# A nanobody against a BlaI/MecI/CopY family regulator

The target is a BlaI/MecI/CopY family transcriptional regulator from Dyadobacter, possibly one domain of it. Its site comprises strands, loops, helix edges and the amino terminus. None of the binders described here has been made or assayed, and structures and outcomes alike are computed.

Target sequence: MYIKPTDSELEILNFLWLSGPSTVKDVHKHLAERKGVGYTTALKLMQIMHDKGLLYRTERGRSHIYVALLGKEETQQNLTTRLIQTAYQDSPYQMVLQILENHTLSKEEREQIRTILDESDTNA

Starting nanobody: QVQLVESGGGLVQPGGRLRLSCAASGFTGSILAMQWYRQSPGTERELVAAIVNASDFIDYGDSVKGRFTISRDNAKTTVYLEMNSLKPEDTATYYCSALTRRGIYWGRGTQVTVSS

The predicted pose of the binder on its target:
């Protein structure tokens, strides 16, 4: 059974994927920079995430260290697939179009996308 | 059927070494972490070592740090426990476990006895 992370849970997972094993204090510092989240809220959420099987928890001295149990790439793929199915009528094209119409890509990003598209055309 | 099969236990003298293996089979979902626990009669199971598949994070119990090494194969379905500098206090049944989205699965255990 797949359990979709909430937006808050995904934010914590993203931090852990980037930063590696972290304390509640580390995560709270990250969340406080972006939101007005208190320490107790971060602690409670991470405990819930551990109980749901999203985080591994271990002790280091007198503090707990948390580690993401879900892989980044698999999680991103599942979220993308679900969004395509639910919001974009099984059309990856509509999702890509929405992204391109509403976001600015760097010159390098555009060239990399062109390369991927060109490689797909040569297989046709 | 989900199956975890431990092997490599036995009798060894203090200061000796052993290598445990645990092979996982029959799992339909992803294995998120694999672990070694141990238990002596009259005690609770205690964590010996763990490896988290997504991040390659490795955890050890305090009593075995520096003496034991956990590793896994490339398919992440077999874990090993290299046990060095064994002490009588390491005598226990060693259990392999696999953490999944459905819960924790346990092997039947393998006996390690460290005695003169």
């Amino acid at each position: 059974m797949y359990i979709k992370p909430t937006d808050s849970e995904l934010e914590i997972l993203n931090f852990l994927w980037l930063s590696g094993p972290s304390t509640v204090k580390d995560v709270h510092k990250h969340l406080a920079e972006r939101k007005g989240v208190g320490y107790t809220t971060a602690l409670k959420l991470m405990q819930i995430m551990h109980d749901k099987g999203l985080l591994y928890r271990t002790e280091r001295g007198r503090s707990h260290i948390y580690v993401a149990l879900l892989g980044k790439e698999e999680t991103q793929q599942n979220l993308t697939t679900r969004l395509i199915q639910t919001a974009y009528q099984d059309s990856p094209y509509q999702m890509v179009l929405q992204i391109l119409e509403n976001h600015t890509l760097s010159k390098e990003e555009r060239e990399q996308i062109r390369t991927i598209l060109d490689e797909s055309d040569t297989n046709a | 059927q989900v199956q975890l099969v431990e092997s490599g236990g036995g009798l060894v003298q203090p200061g000796g070494r052993l290598r445990l293996s645990c092979a996982a089979s029959g799992f339909t979902g992803s294995i998120l972490a694999m672990q070694w626990y141990r238990q002596s009669p009259g005690t609770e199971r205690e964590l010996v070592a763990a490896i988290v598949n997504a991040s390659d994070f490795i955890d050890y119990g305090d009593s075995v740090k520096g003496r034991f090494t956990i590793s896994r194969d490339n398919a992440k379905t077999t874990v090993y426990l290299e046990m060095n500098s064994l002490k009588p206090e390491d005598t226990a049944t060693y259990y392999c476990s696999a953490l999944t989205r459905r819960g924790i699965y346990w092997g039947r255990g393998t006996q390690v006895t460290v005695s003169s």

Numbering is sequential along each chain rather than by an antibody scheme. Mutations are always in the binder, and the residues they contact are the target's. Each mutant is built from, and compared with, the best design so far, initially the starting nanobody.

## CDR2 and the target's strands

The first mutant has glutamine in place of Ser55, tyrosine in place of Phe57, glutamate in place of Asp59 and asparagine in place of Arg101. Ser55 grazes target Val67, Phe57 covers Pro21, Tyr56, Thr58 and Val67, Asp59 hydrogen-bonds to Tyr56 and Thr58, and Arg101 contacts Tyr2, Ile3 and Leu70. Predicted binding is weaker than that of the best design so far. Gln55 gains backbone hydrogen bonds to target Leu16 and Trp17, but Tyr57 loses Thr58, Glu59 no longer rests against Tyr56, and Asn101 keeps only Tyr2. The lost packing probably outweighs the gains.

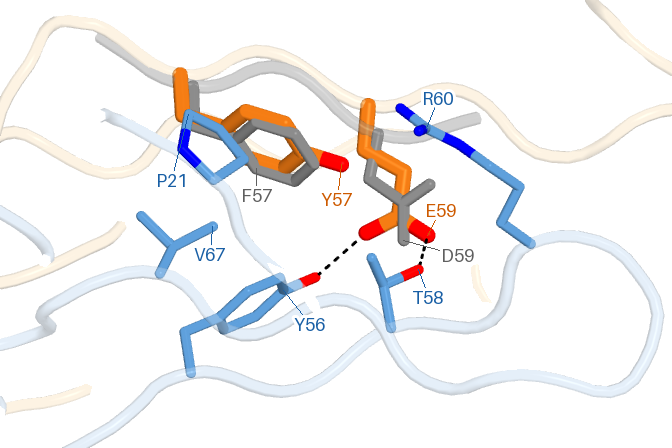
Tyrosine in place of Phe57 and glutamate in place of Asp59 near target Tyr56 and Thr58, with old side chains gray, new ones orange and target residues blue. The close-ups each come from a single predicted structure, whose polar contacts are dashed; only those that persist from model to model count as bonds in the text.

Arginine in place of Leu32 and serine in place of Ala33, both beside target Leu69, accompany leucine in place of both the strand-covering Phe57 and Ile58, which brushes Arg60. In brief, the prediction is far worse. No reliable complex emerges, though losing the broad aromatic ring may contribute.

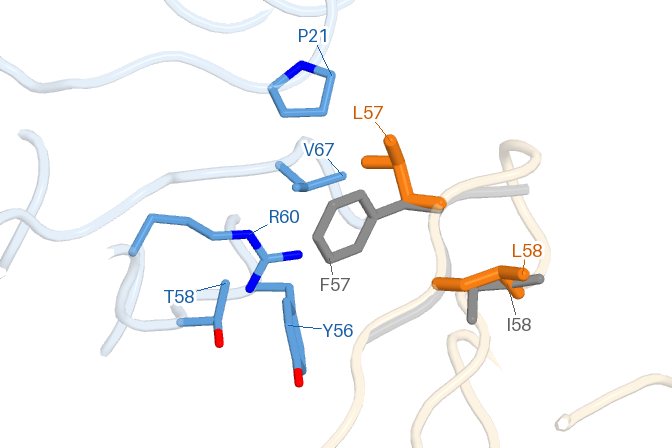
Leucine in place of Phe57 and Ile58, drawn on the earlier pose near target Tyr56 and Arg60.

Lysine in place of Leu32 and tyrosine in place of Leu99 alter two residues resting against target Leu69. Next to the best design so far, this mutant is predicted to bind far worse. Both retain Leu69, and Lys32 forms a salt bridge with target Glu74. However, binder Val52 trades Leu69 for Val67 and Asp59 loses Tyr56, suggesting a costly disturbance of CDR2.

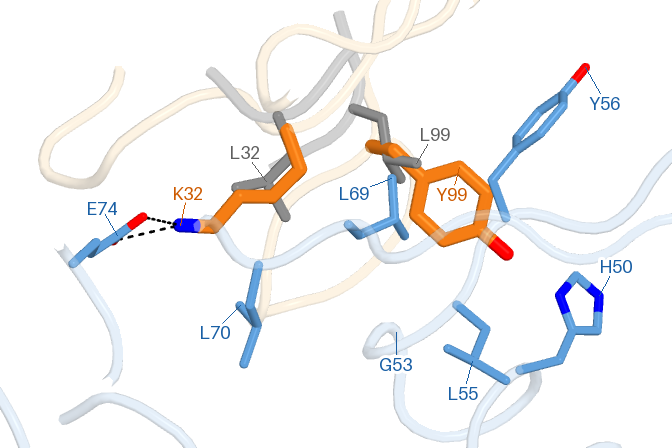
Lysine in place of Leu32 and tyrosine in place of Leu99 near target Leu69 and Glu74.

Another mutant has aspartate in place of Ser30, valine in place of Ala33, proline in place of Val52 and alanine in place of Phe57. The first two lightly touch target Glu74 and Leu69 respectively, while the others share Tyr56. Predicted binding falls sharply, and the binder cannot be placed reliably. Alanine removes a large contact surface and proline may distort CDR2, but neither is tested alone.

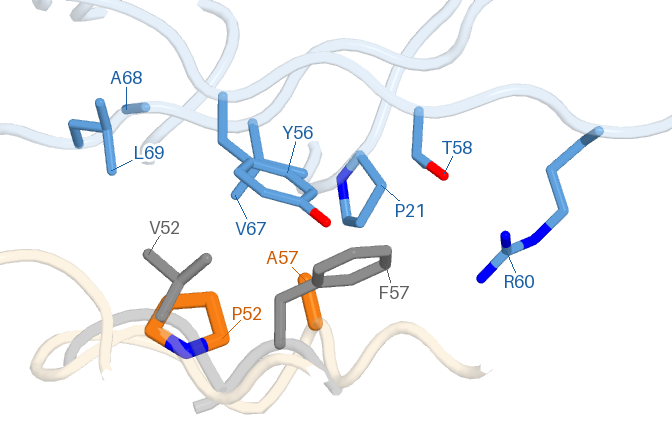
Alanine in place of Phe57 and proline in place of Val52, drawn on the earlier pose near target Tyr56 and Val67.

Leucine is put in place of both Val52, which contacts target Tyr56 and Leu69, and Ala54, which skirts Ala68 through Gly71. The binder is expected to bind less tightly. Leu52 adds Val67 and Leu54 remains peripheral, so the contacts do not explain the decline.

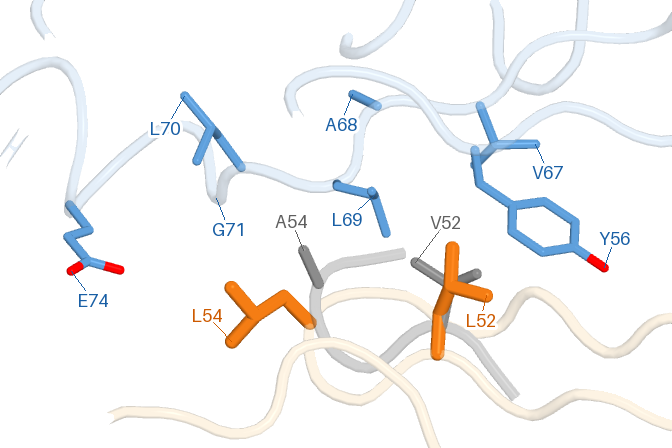
Leucine in place of Val52 and Ala54 near target Val67 and Leu69.

Valine in place of Ala33, at the edge of target Leu69, is paired with histidine in place of Asp59, the partner of Tyr56 and Thr58. Computed binding is much weaker, with no dependable pose. Histidine may be unable to reproduce the carboxylate's bonds to two hydroxyls.

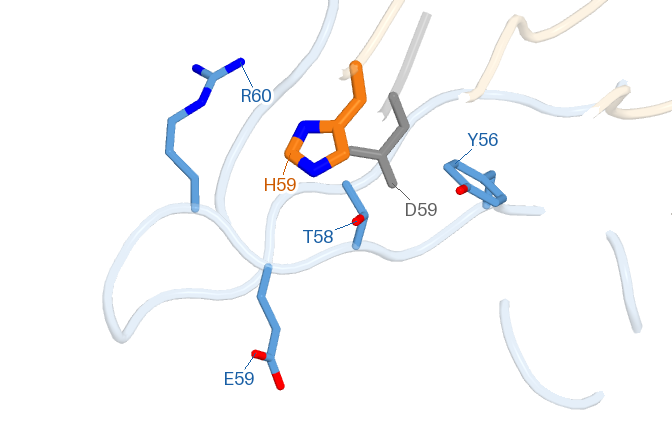
Histidine in place of Asp59 near target Tyr56 and Thr58.

Alanine in place of Ser30, isoleucine in place of Leu32, proline in place of Ala50 and leucine in place of Asp59 come together. The original residues meet target Glu74, Leu69, Tyr56, and both Tyr56 and Thr58, respectively. The predicted result is, in short, far worse, and the pose is unresolved. Leucine's side chain cannot hydrogen-bond, and proline may disrupt the binder's strand.

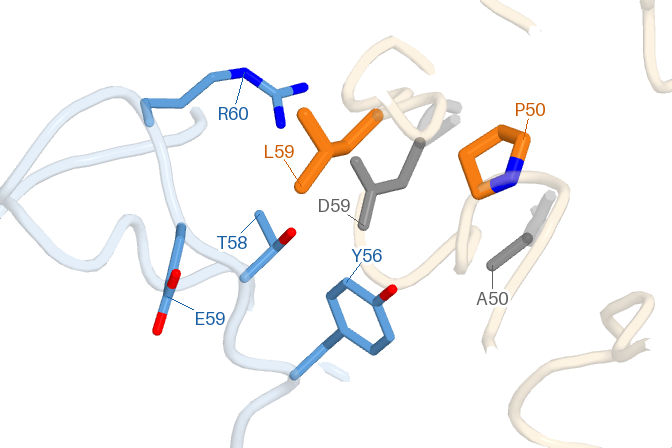
Leucine in place of Asp59 and proline in place of Ala50, drawn on the earlier pose near target Tyr56 and Thr58.

## CDR1, CDR3 and the target's loops

The next mutant has aspartate in place of Gly29, leucine in place of Ala33, tyrosine in place of Leu99 and leucine in place of Arg101. Gly29 lacks a steady partner, Ala33 and Leu99 adjoin target Leu69, and Arg101 meets Tyr2, Ile3 and Leu70. Against the best design so far, it is predicted to bind better, and all four mutations are carried forward. Asp29 brushes target Met1, Leu33 reaches Tyr56, Tyr99 spans Gly53 and Leu69, and Leu101 lies against Met1, Ile3 and Leu70. Binder Val52 also gains Val67, and Arg102 gains Met1. Fuller coverage of nonpolar surface is the likely reason.

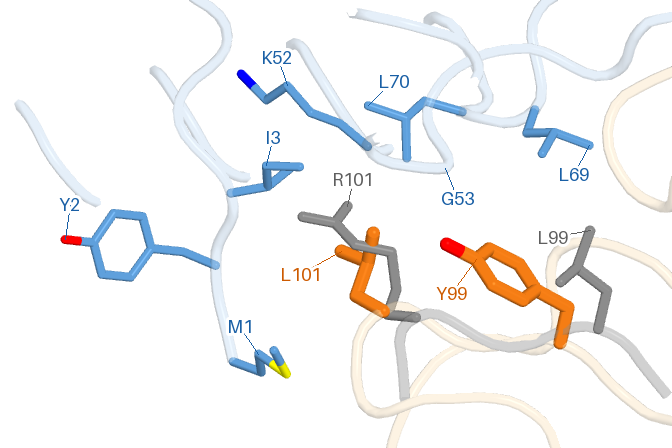
Leucine in place of Arg101 and tyrosine in place of Leu99 near target Ile3, Gly53 and Leu70.

Tyrosine in place of Leu33 and proline in place of Val52 change two neighbors of target Tyr56. Modelled binding drops steeply, leaving no trustworthy complex. Crowding by the ring or backbone strain from proline could be responsible.

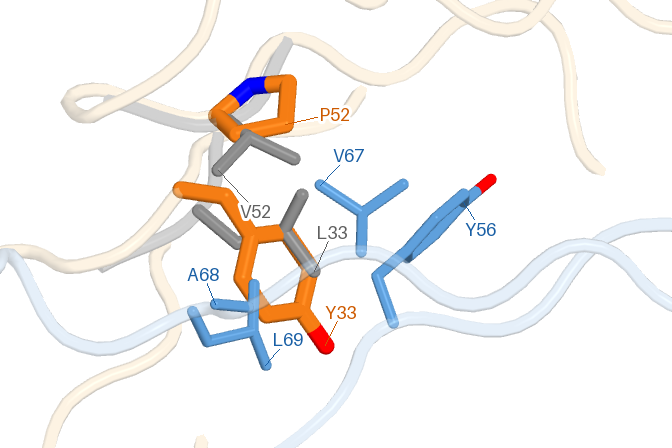
Proline in place of Val52 and tyrosine in place of Leu33, drawn on the earlier pose near target Tyr56.

Valine in place of both Leu32 and Asp59 accompanies tryptophan in place of Leu101 and glutamine in place of Arg102. Leu32 now contacts target Leu69 and Leu70, Asp59 holds Tyr56 and Thr58, and the other two share Met1. The binder is expected to bind far less tightly, and its position is uncertain. Removing the carboxylate at 59 is again one plausible cause.

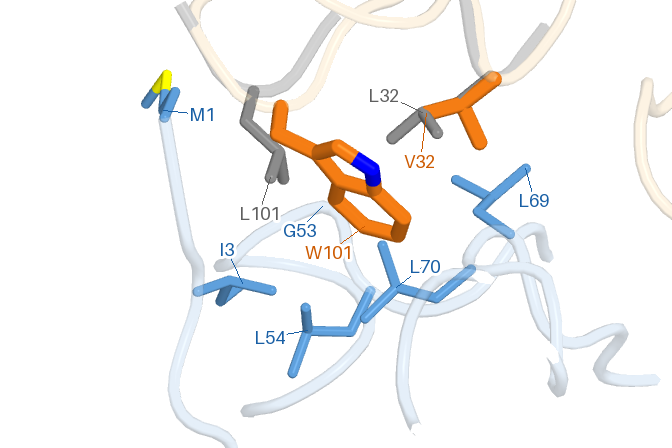
Tryptophan in place of Leu101 and valine in place of Leu32, drawn on the earlier pose near target Ile3 and Leu69.

Glycine in place of Asp29 and alanine in place of Leu33 revert the residues beside target Met1 and Tyr56. Predicted binding is weaker than that of the best design so far. Gly29 has no steady contact and Ala33 merely grazes Leu69. The reverted pair therefore appears to contribute, probably chiefly through leucine's reach to Tyr56.

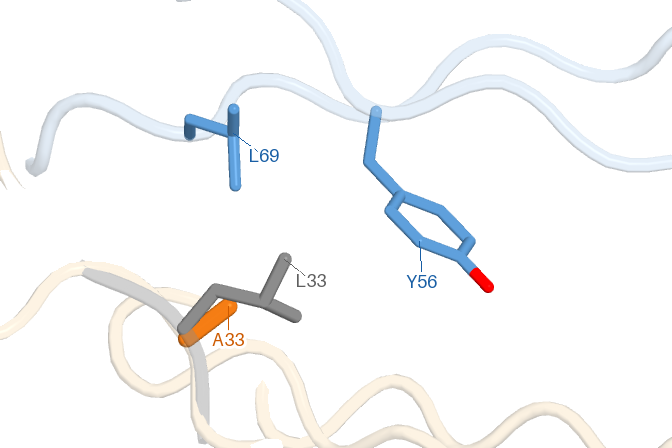
Alanine in place of Leu33 near target Tyr56 and Leu69.

## Side chains facing Tyr56, Leu69 and Leu70

Tyrosine in place of Phe57, over the target's strands, is combined with phenylalanine in place of Tyr99, against Gly53 and Leu69. In a word, the prediction is neutral, and neither mutation is kept. Both rings preserve their contacts, and Tyr57 adds a hydrogen bond to target Arg60. The rings seem to matter more than their hydroxyls.

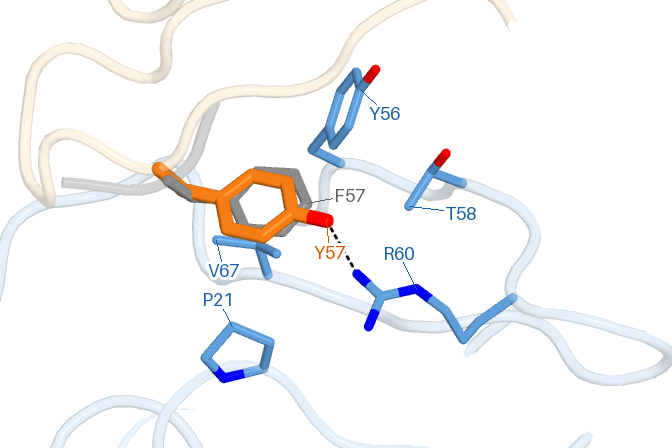
Tyrosine in place of Phe57 near target Tyr56 and Arg60.

Isoleucine in place of Ala50 and histidine in place of Leu101 alter contacts with target Tyr56 and with Met1, Ile3 and Leu70, respectively. This mutant is computed to bind far worse than the best design so far. The pose shifts, both new residues make only glancing contact, and binder Val52 loses Tyr56, although Gln35 gains a hydrogen bond to it. Bulk at 50 or polarity at 101 may displace the binder.

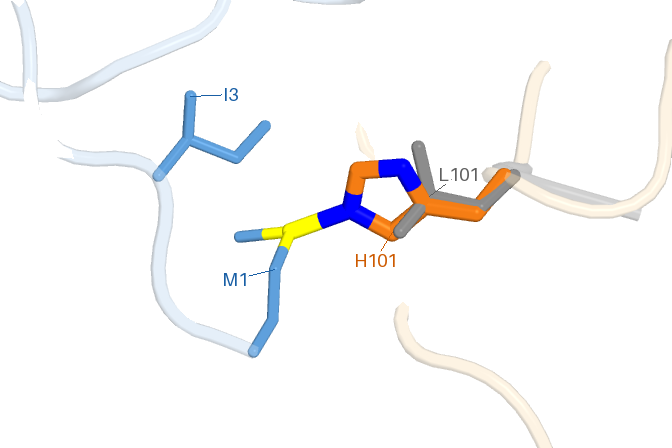
Histidine in place of Leu101 near target Met1 and Ile3, with the earlier binder laid onto the new pose.

Isoleucine in place of Leu32 and lysine in place of Leu101 replace two partners of target Leu70. Predicted binding declines steeply. Neither new residue reaches Leu70, Lys101 trades Ile3 for Tyr2, and binder Arg102 loses Met1. Uncovering this hydrophobic patch is probably costly.

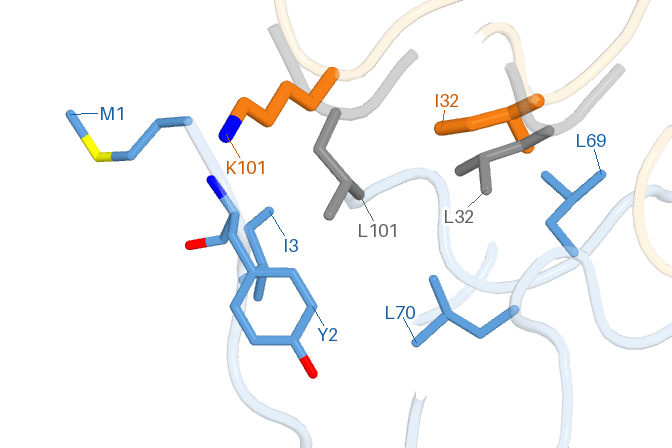
Lysine in place of Leu101 and isoleucine in place of Leu32 near target Ile3 and Leu70.

Alanine in place of Leu32, which meets target Leu69 and Leu70, comes with lysine in place of Leu33, which meets Tyr56. The binder is expected to bind less tightly. Lys33 contacts Tyr56 and Leu69, but Ala32 loses Leu70, Val52 loses Val67 and Arg102 loses Met1. Thinner packing and a charge on nonpolar surface may both count.

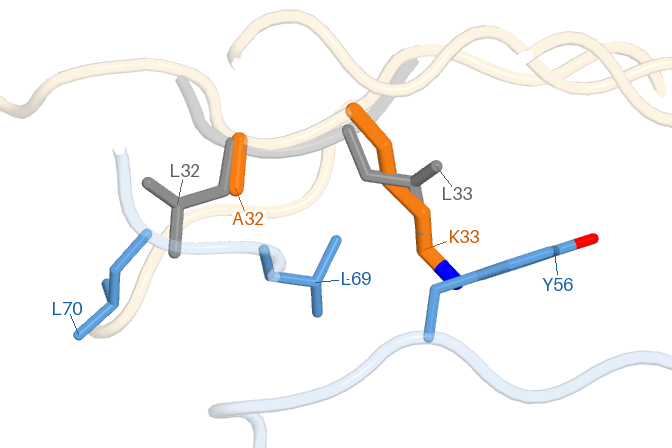
Lysine in place of Leu33 and alanine in place of Leu32 near target Tyr56 and Leu69.

Glutamate goes in place of Leu32, Leu33 and Asp59, with aspartate in place of Leu101. Together the originals cover target Met1, Ile3, Tyr56, Thr58, Leu69 and Leu70. Modelled binding is much weaker, and no credible arrangement is found. Three added carboxylates would be expensive to bury against these largely nonpolar residues.

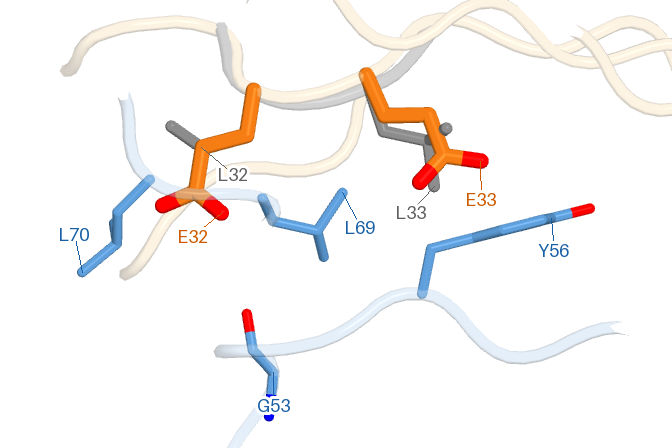
Glutamate in place of Leu33 and Leu32, drawn on the earlier pose near target Tyr56 and Leu69.

Lysine in place of Leu32, beside target Leu69 and Leu70, is now paired with glycine in place of binder Asp56, which has no steady contact. Put simply, the prediction is better, and both mutations are carried forward. Lys32 exchanges packing for a salt bridge with target Glu74, Phe57 gains Ile65, and Tyr99 hydrogen-bonds to the Gly53 backbone. Unlike in the earlier Lys32 mutant, Asp59 keeps Tyr56. Gly56 touches nothing steadily but may let CDR2 settle, so the credit cannot be divided.

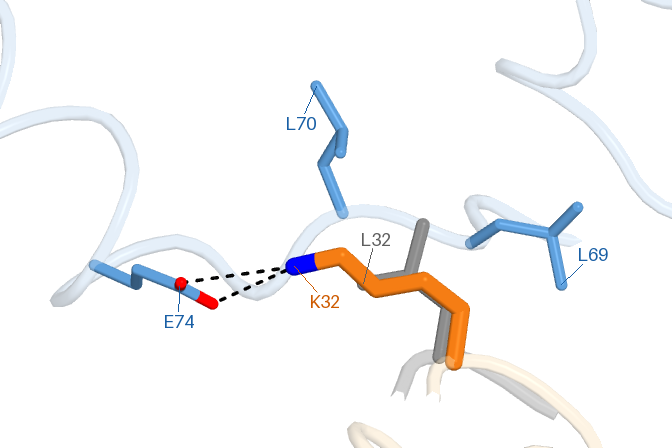
Lysine in place of Leu32 near target Leu69, Leu70 and Glu74.

A further mutant has isoleucine in place of Val52, alanine in place of Ser55, leucine in place of Tyr99 and glutamate in place of Leu101. Val52 and Ser55 adjoin target Val67, Tyr99 contacts Gly53 and Leu69, and Leu101 now meets Tyr2, Ile3 and Leu70. Next to the best design so far, it is predicted to bind far worse. The CDR2 contacts change little, but Leu99 only skims Leu69, Glu101 keeps only Tyr2, and binder Lys32 loses its salt bridge. The CDR3 mutations are the likelier cause.

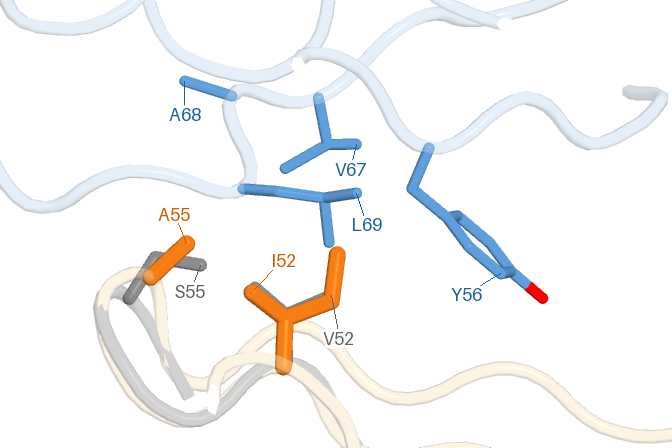
Isoleucine in place of Val52 and alanine in place of Ser55 near target Val67 and Ala68.

## The interface as a whole

The best design overall differs from the start at Asp29, Lys32, Leu33, Gly56, Tyr99 and Leu101. It is predicted to bind far better, through a confidently modelled interface.

Final nanobody: QVQLVESGGGLVQPGGRLRLSCAASGFTDSIKLMQWYRQSPGTERELVAAIVNASGFIDYGDSVKGRFTISRDNAKTTVYLEMNSLKPEDTATYYCSAYTLRGIYWGRGTQVTVSS

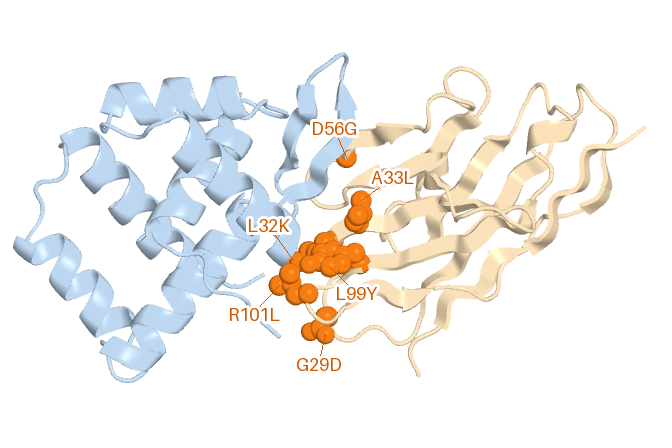
The whole final complex, with the target pale blue, the binder pale orange and side chains that differ from the start as orange spheres.

The predictions favor a binder that surrounds target Tyr56 with leucine at 33, alanine at 50, valine at 52 and an aromatic ring at 57, while aspartate at 59 hydrogen-bonds to Tyr56 and Thr58. In CDR3 they favor an aromatic ring at 99 over target Gly53 and Leu69, and leucine at 101 against Ile3 and Leu70. At the rim, binder Asp29 and Arg102 meet target Met1, and Lys32 pairs with Glu74, an arrangement favored alongside glycine at 56.

Because every mutant combines mutations, these preferences remain inferences. The predictions argue against proline at 50 or 52, replacing Asp59, losing the ring at 57, acidic residues facing the hydrophobic surface, and polar replacements for Leu101.